# A minibinder for a bacterial TIGR04255 family protein

The target is a bacterial TIGR04255 family protein.

Target sequence: MCKLRCKESAMTPQRSCRYVPLSKQPLVLVLGQVRFSPVRKMGDYIPAIQEEFRRHGFPIERAGKVQQLTISAAGVHAVEQERWEYRTKDEQWSVTVLQDSVVLQTTAYQKFESFAERLERALCTVLAKTEQDQFGLIQRVGLRYIDLVRPREGEDYRRYLRPGFHGVADEVFRPGSHRLHVESVGRTVVGDVEGSMIVRVVQNDQGFDLPPDLVAAAPVHEPRAHAGELVTLIDMDHFIEGKFEPDAEWVVARGFEMHDQLIETFHLHVVSEEAVEVWR

Starting binder: QITFERFRKRLLIYINDDGNDFIIVVLTFTGDFINLFVFMSDGASEEDKKLLERLIEFLNKFLKENGVDPSDDTQERFDKLVDALEKEFAK

This is the structural model for those sequences.
């Protein structure tokens, strides 16, 4: 059961990661999503949720409706739901509340301990105010890390990647025409729960291309790669799905395990030793 | 009042972004369909809502006038759509 003292529980030592944060890592987005059984009248709880967010450093509210429209020659079809977003004063952190989820995102990630603290507080607030801590279920917990790698002039982007993410050799293609796209998908073990990890490495020169499934979460104010700039996106997504007790402490404990596996995979299997040295 | 940020497979459209008065549109294209994700603030002005309506009408008209040719490249059609949008609404 989530009590208003959740931050003390989230800070219990669950971390055993051997890898220190890289101060110069080209990390552009870190996102944590928790999906729960829907609250149809989420709006009724928002005033209490907003007051807690205001008191804990998220004073900017962007509330409204989200419409998904499909436009064809025949006409327009629309589906609508409410969306509440709360941002820090510097707008580098946001919490989004939907009828079935809480999403924490940041463009200013420093370390997981502080990210986890904010996620637990946001989740605990939403679960308690909506009484989901008594009547609901957690259905998904996800962590996603997105790096945007820009090779320096004359550098080969593969300097930053381990061979498993180099793709087909460049000489197969016309000079300058190869664009990397490599994806690895697998199952993981997170505590006693089966997880899924997706590692995607995509190169393009048409601007930063946020993965389509993050449309609602995009932090639209941050600088992005522009058309013509050749960049490599590293997108690491680790999530668990199921029917879990609505316990923020449990969610965050799984989050630390998911994070440790993401970081280990990043260092040992995705990026090169040269990348780690450059980003140290 | 209206600005654009183009990406490879999507266009971000900002109809005002002034605290409590915003409409943010993410446009994607699948050849036959245009999909919009529209985040509209509770405080969006009637002027901005009308601009959104004009945008939707333009997109529907574009699809009617530029029917689907199976030989057309989807990326080229997207680029043409975005170019037409920027031209129509930049003034």
């Amino acid at each position: 059961m989530c009590k208003l003292r959740c931050k003390e529980s989230a800070m219990t030592p669950q971390r055993s990661c051997r890898y220190v944060p890289l101060s110069k890592q080209p990390l552009v987005l870190v996102l944590g999503q928790v999906r729960f059984s829907p609250v149809r009248k989420m709006g009724d709880y928002i005033p209490a949720i907003q007051e807690e967010f205001r008191r804990h450093g998220f004073p900017i509210e962007r509330a409204g409706k989200v419409q998904q429209l499909t436009i064809s020659a025949a006409g327009v079809h629309a589906v609508e739901q409410e969306r509440w977003e709360y941002r820090t004063k510097d707008e580098q952190w946001s919490v989004t509340v939907l009828q079935d989820s809480v999403v924490l995102q940041t463009t200013a990630y420093q370390k997981f301990e502080s990210f986890a603290e904010r996620l637990e507080r946001a989740l605990c607030t939403v679960l308690a105010k909506t009484e989901q801590d008594q009547f609901g279920l957690i259905q998904r917990v996800g962590l996603r890390y997105i790096d945007l790698v820009r090779p320096r002039e004359g550098e080969d982007y593969r300097r930053y990647l381990r061979p498993g993410f180099h793709g087909v050799a460049d000489e197969v293609f016309r000079p300058g025409s190869h664009r990397l796209h490599v994806e690895s998908v697998g199952r993981t073990v997170v505590g006693d729960v089966e997880g899924s990890m997706i590692v995607r490495v995509v190169q393009n020169d048409q601007g930063f291309d946020l993965p389509p499934d993050l449309v609602a979460a995009a932090p639209v104010h941050e600088p992005r790669a522009h058309a013509g700039e050749l960049v490599t996106l590293i997108d690491m997504d680790h999530f668990i799905e199921g029917k879990f007790e609505p316990d923020a402490e449990w969610v965050v404990a799984r989050g630390f395990e998911m994070h440790d596996q993401l970081i280990e995979t990043f260092h040992l299997h995705v990026v090169s030793e040269e990348a780690v040295e450059v980003w140290r | 009042q209206i600005t654009f940020e183009r990406f490879r497979k999507r266009l971000l459209i900002y109809i005002n972004d002034d605290g409590n008065d915003f409409i943010i549109v993410v446009l994607t294209f699948t050849g036959d369909f245009i999909n919009l994700f529209v985040f509209m603030s509770d405080g969006a002005s009637e002027e901005d809502k009308k601009l959104l309506e004009r945008l939707i009408e333009f997109l529907n008209k574009f699809l009617k006038e530029n029917g689907v040719d199976p030989s057309d490249d989807t990326q080229e059609r997207f680029d043409k759509l975005v170019d037409a949008l920027e031209k129509e609404f930049a003034k």

The structures and binding effects described here, however plausible, are computed predictions rather than measurements.

## The paired strands

The first mutant has alanine in place of the binder's Phe39, whose ring lies against target Arg62, Gly64, Val66 and Arg83. It ranks about level with the starting design, which remains the reference, the best design so far and the basis of each new mutant. Alanine only grazes the target, so the ring appears dispensable.

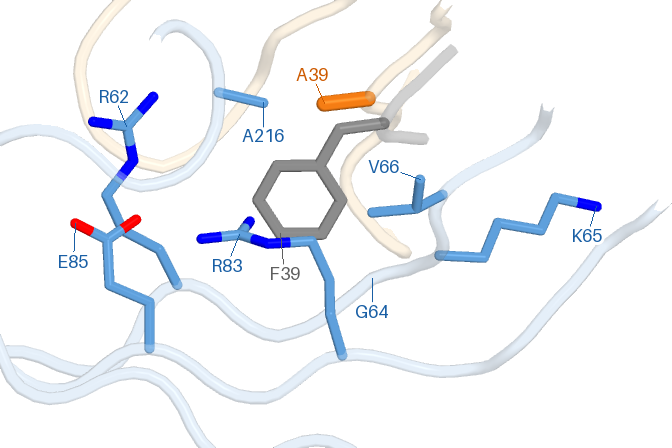
Alanine (new, orange) in place of Phe39 (old, gray), with target residues including Arg62, Val66 and Arg83 in blue. Only one of the repeated predictions is pictured each time, with dashes for its possible hydrogen bonds; the discussion ignores those that don't recur across predictions.

The next mutant has glycine in place of Glu5, lysine in place of Leu36 and isoleucine in place of Lys64. Glu5 forms a salt bridge with target Arg224, Leu36 on the binder's fourth strand meets target Leu69 and Ile71, and Lys64 on its helix touches target Ala73. The combination ranks far worse. Lys36 keeps leucine's contacts, but the salt bridge and several helix contacts disappear. A charge against nonpolar side chains is a likely cost, though the mutations are not separated.

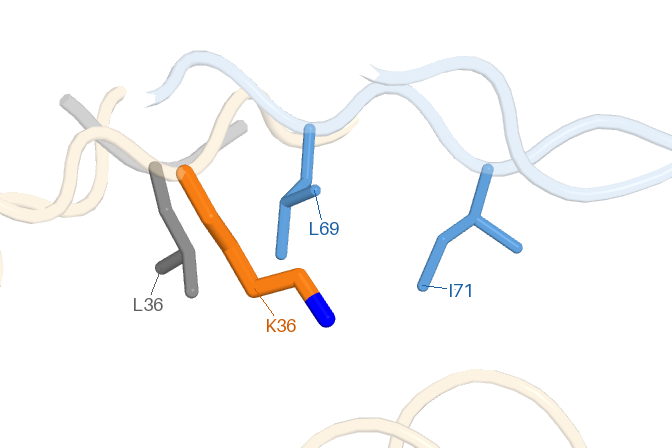
Lysine in place of Leu36, beside target Leu69 and Ile71.

Threonine in place of Phe37 removes a fourth-strand ring that touches target Val66, Gln68, Val215 and Ala216. This mutant ranks better and becomes the reference. Threonine makes only light contact, while binder Met40 settles against target Lys65. A rigid aromatic ring here may hinder the fit between the strands.

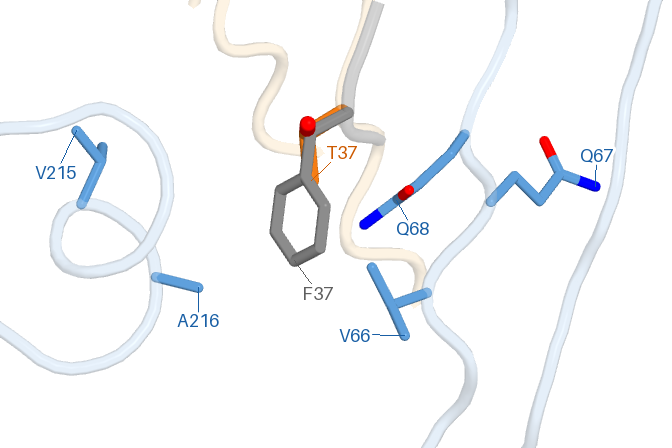
Threonine in place of Phe37, near target Val66, Gln68, Val215 and Ala216.

## The surrounding loops

Asparagine in place of Arg8, serine in place of Asp17 and asparagine in place of Asp32 come together. Arg8 shares a backbone hydrogen bond with target Gln206, Asp17 forms a salt bridge with target Arg62, and Asp32 skims target Ile71 and Ser72. The mutant ranks worse. Asn8 keeps the backbone bond and adds a hydrogen bond to target Asp209, but Ser17 loses steady contact. The missing salt bridge could contribute, although no mutation can be singled out.

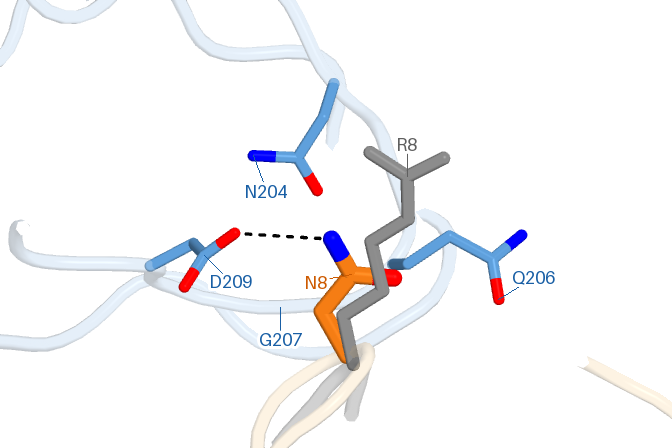
Asparagine in place of Arg8, near target Gln206 and Asp209.

Tyrosine in place of Phe7 adds a hydroxyl to a loop residue that rests on target Phe208 in the reference. The ranking hardly moves. The rings still meet, and the hydroxyl seems to add little.

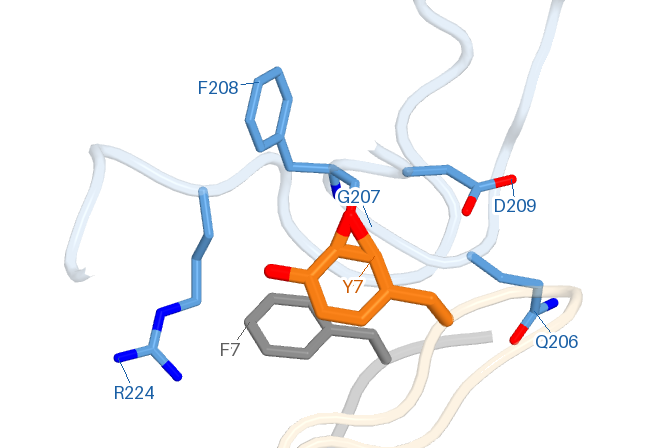
Tyrosine in place of Phe7, near target Phe208 and Arg224.

Another loop mutant has isoleucine in place of Asp42, whose backbone bonds to that of target Ala63. It ranks about the same as the reference. Isoleucine keeps the bond and also leans on that alanine, suggesting that the backbone matters more here than the side chain.

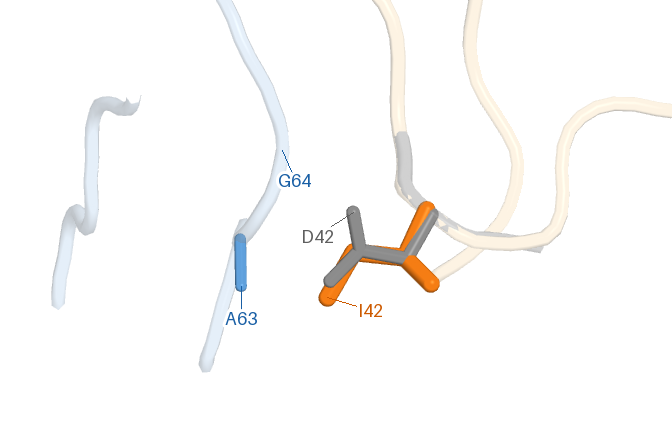
Isoleucine in place of Asp42, beside target Ala63 and Gly64.

## Opposite the target's Leu69 and Ile71

Tyrosine in place of Leu36 changes the side chain facing target Leu69 and Ile71. This single mutation ranks far worse. Tyrosine retains both partners and the backbone bond to Leu69, but binder Arg10, Phe33 and Met40 each lose contact with a target residue. The larger, more polar ring probably fits this aliphatic patch poorly and shifts the binder.

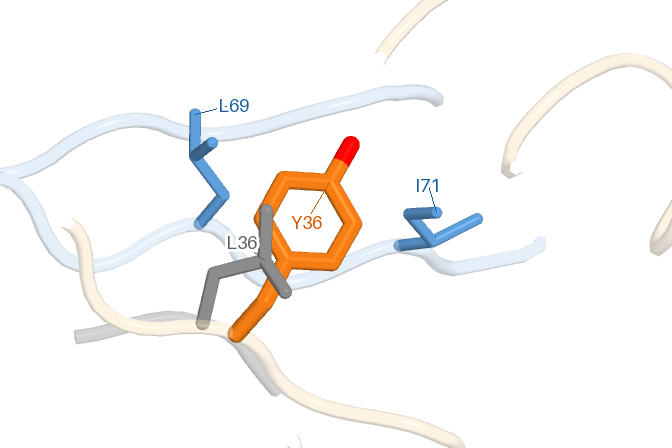
Tyrosine in place of Leu36, beside target Leu69 and Ile71.

Tyrosine in place of Leu36 is next combined with glutamine in place of Glu5 and aspartate in place of Lys64, altering the partners of target Arg224 and Ala73 as well. The result ranks far worse than the reference. Both of those contacts vanish, and the binder's helix loses some hold on target Leu69 and Ile71. Tyrosine alone could explain the decline.

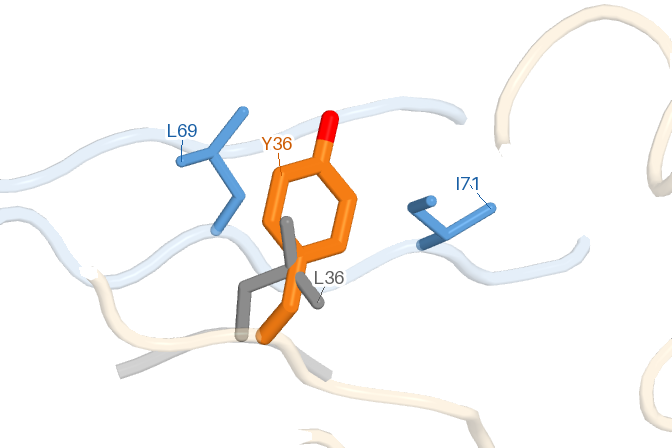
Tyrosine in place of Leu36 in the triple mutant, with target Leu69 and Ile71.

A further mutant has leucine in place of Arg10, lysine in place of Leu36 and alanine in place of Leu52. Arg10 forms a salt bridge with target Asp209 and bonds to the backbone of target Leu210, Leu36 covers the aliphatic patch, and Leu52 brushes target Gln67. It ranks far worse. No reliable arrangement of the complex emerges, so contacts cannot explain why, but suspicion falls again on Lys36.

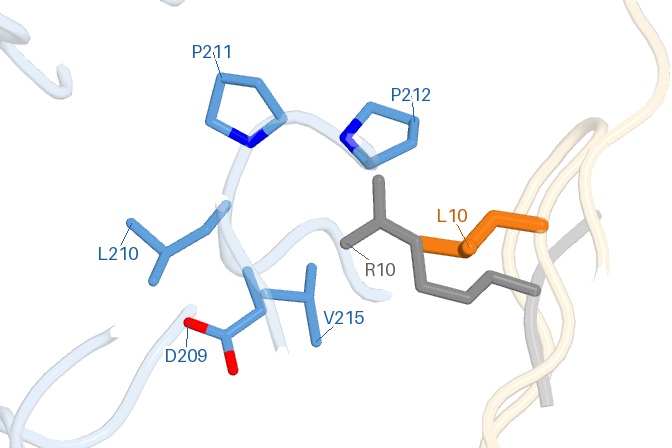
Leucine in place of Arg10, with target Asp209, Leu210 and Pro212.

## Along the strand and its flanks

Isoleucine in place of Asn35 replaces a side chain that hydrogen-bonds to target Thr70. The mutant ranks on a par with the reference. Isoleucine lies against target Gln68 instead, perhaps an even trade.

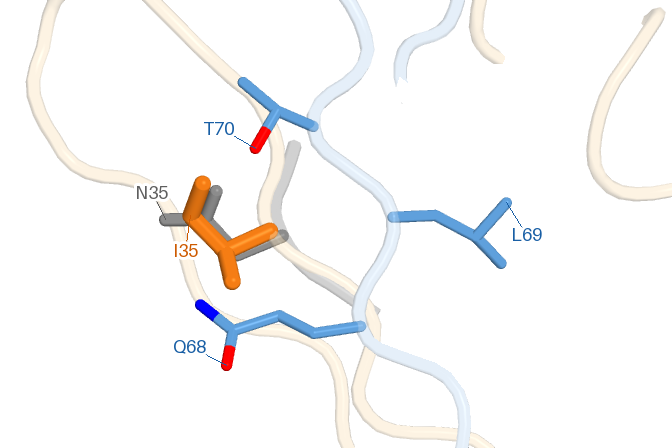
Isoleucine in place of Asn35, near target Gln68 and Thr70.

Proline in place of Arg8 is joined by glutamate in place of Phe33 and glutamine in place of Phe39. On the target, the first touches Gln206, the second Thr70 and Ser72, and the third Val66, Arg83 and Ala216. Together they rank worse. Pro8, lacking an amide hydrogen, loses the backbone bond, Glu33 leaves target Ser72, and Gln39 hydrogen-bonds to target Arg83. Since position 39 tolerates alanine, the two loop mutations are the likelier causes.

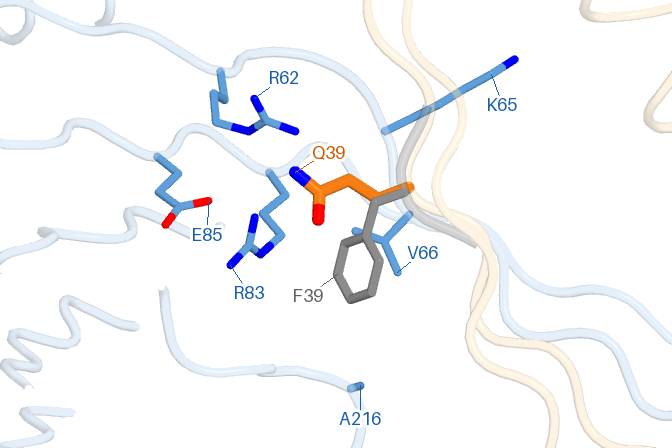
Glutamine in place of Phe39, near target Val66, Arg83 and Ala216.

Tryptophan in place of Met40 enlarges a residue that touches target Lys65 and pairs with its backbone. The ranking is essentially unchanged. Tryptophan adds a hydrogen bond to target Gln67, but losses elsewhere, including the salt bridge of binder Asp17, may offset it.

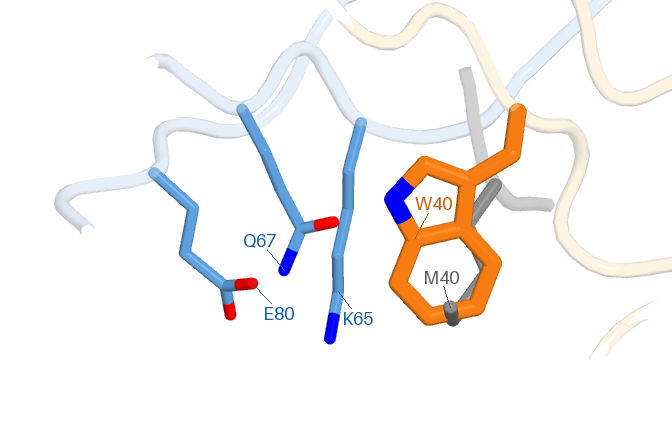
Tryptophan in place of Met40, beside target Lys65 and Gln67.

The next mutant carries histidine in place of Arg10, tryptophan in place of Phe39 and tyrosine in place of Asp42, whose target partners include Asp209, Arg83 and Ala63, respectively. It ranks about level. His10 gives up the salt bridge and meets target Pro212, Trp39 spreads to target Arg62 and Glu85, and Tyr42 hydrogen-bonds to target Glu82. Gains and losses may cancel, or these side chains may matter little.

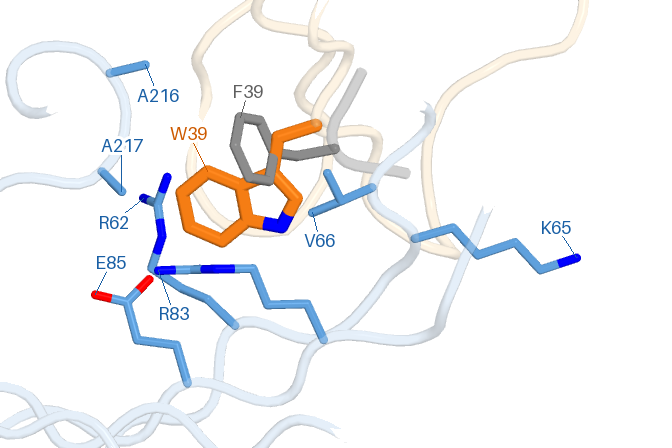
Tryptophan in place of Phe39, near target Arg62, Val66, Arg83 and Glu85.

Tryptophan in place of Tyr14 accompanies arginine in place of Thr37 and glutamine in place of Asp42. Tyr14 has no lasting target contact, Thr37 skims target Val66 through Gln68, and Asp42 bonds to target Ala63. The ranking stays much the same. Trp14 grazes target Val215, Arg37 rests on target Val66, and Gln42 keeps the backbone bond. Position 37 apparently accepts a long, flexible polar residue, so smallness alone may not explain threonine's advantage over phenylalanine.

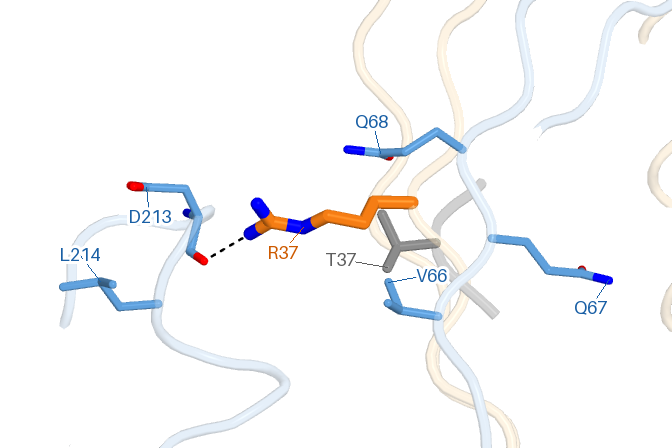
Arginine in place of Thr37, near target Val66, Gln68 and Asp213.

Lysine in place of Ile34 puts a charge on the residue whose backbone pairs with target Ile71. This mutant ranks worse. The pairing survives, but binder Phe33, Asn60 and Leu63 all lose contact with target Ser72. Isoleucine, nonpolar and well suited to strands, may help keep this end of the binder in shape.

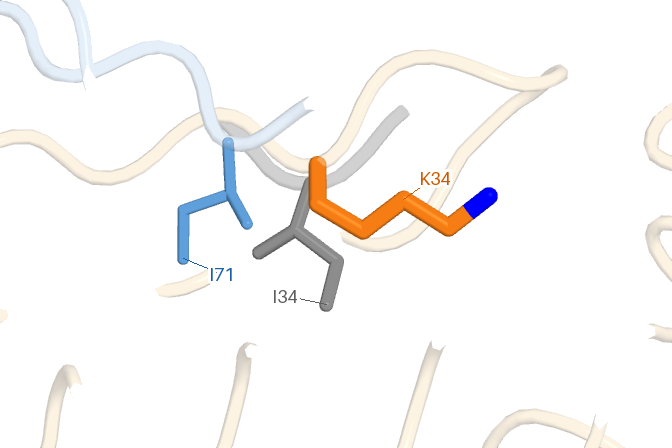
Lysine in place of Ile34, beside target Ile71.

Tyrosine in place of Phe7 is combined with alanine in place of Arg10 and glutamate in place of Met40. On the target, the first meets Phe208, the second Asp209 and Leu210, and the third Lys65. The mutant ranks better and becomes the reference. Binder Tyr7, Ala10 and Leu12 gather around target Pro212, and binder Ile24 reaches target Ala216, while the salt bridges from positions 10 and 17 disappear. Glu40 keeps methionine's contacts. A shorter residue at 10 may let nonpolar surfaces approach, and glutamate may complement the lysine's charge, but neither effect is isolated.

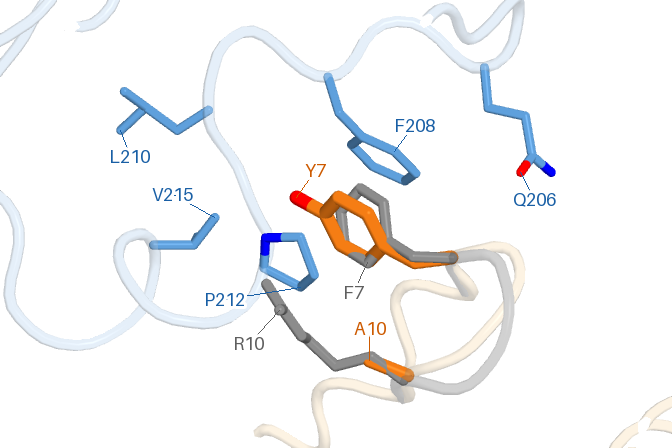
Tyrosine in place of Phe7 and alanine in place of Arg10 near target Phe208 and Pro212, with the old binder overlaid on the new pose.

## The whole interface

This reference, carrying Tyr7, Ala10, Thr37 and Glu40, is the best design overall. It ranks far better than the start, and its interface is predicted with confidence.

Final binder: QITFERYRKALLIYINDDGNDFIIVVLTFTGDFINLTVFESDGASEEDKKLLERLIEFLNKFLKENGVDPSDDTQERFDKLVDALEKEFAK

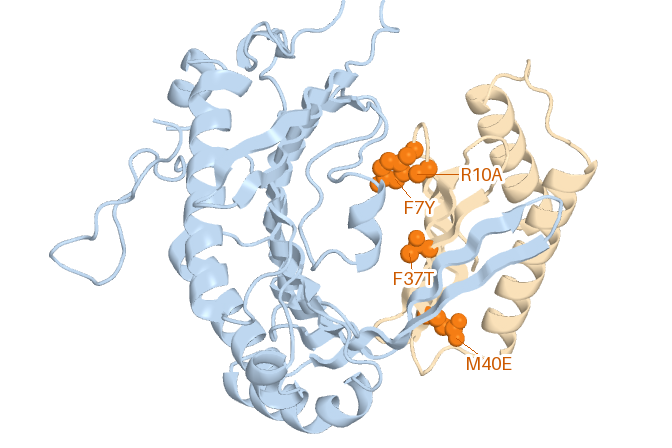
The final complex, with the target pale blue, the binder pale orange and side chains that differ from the start as orange spheres.

The predictions favor a binder whose backbone at 34, 36, 38, 40 and 42 pairs with the target from Ile71 back to Ala63. Binder Leu36, supported by Val38 and the helix, covers target Leu69 and Ile71. Isoleucine is preferred at binder position 34, and a polar residue such as threonine over phenylalanine at 37. Tyr7, Ala10 and Glu40 are favored as a set, with the first two meeting target Pro212.

Binder positions 35, 39, 40 and 42 tolerate varied side chains, and extra contacts there need not improve the ranking. The predictions argue against tyrosine at 36 and lysine at 34. Lysine at 36 and replacements of Arg8 also look unfavorable, though they appear only alongside other mutations.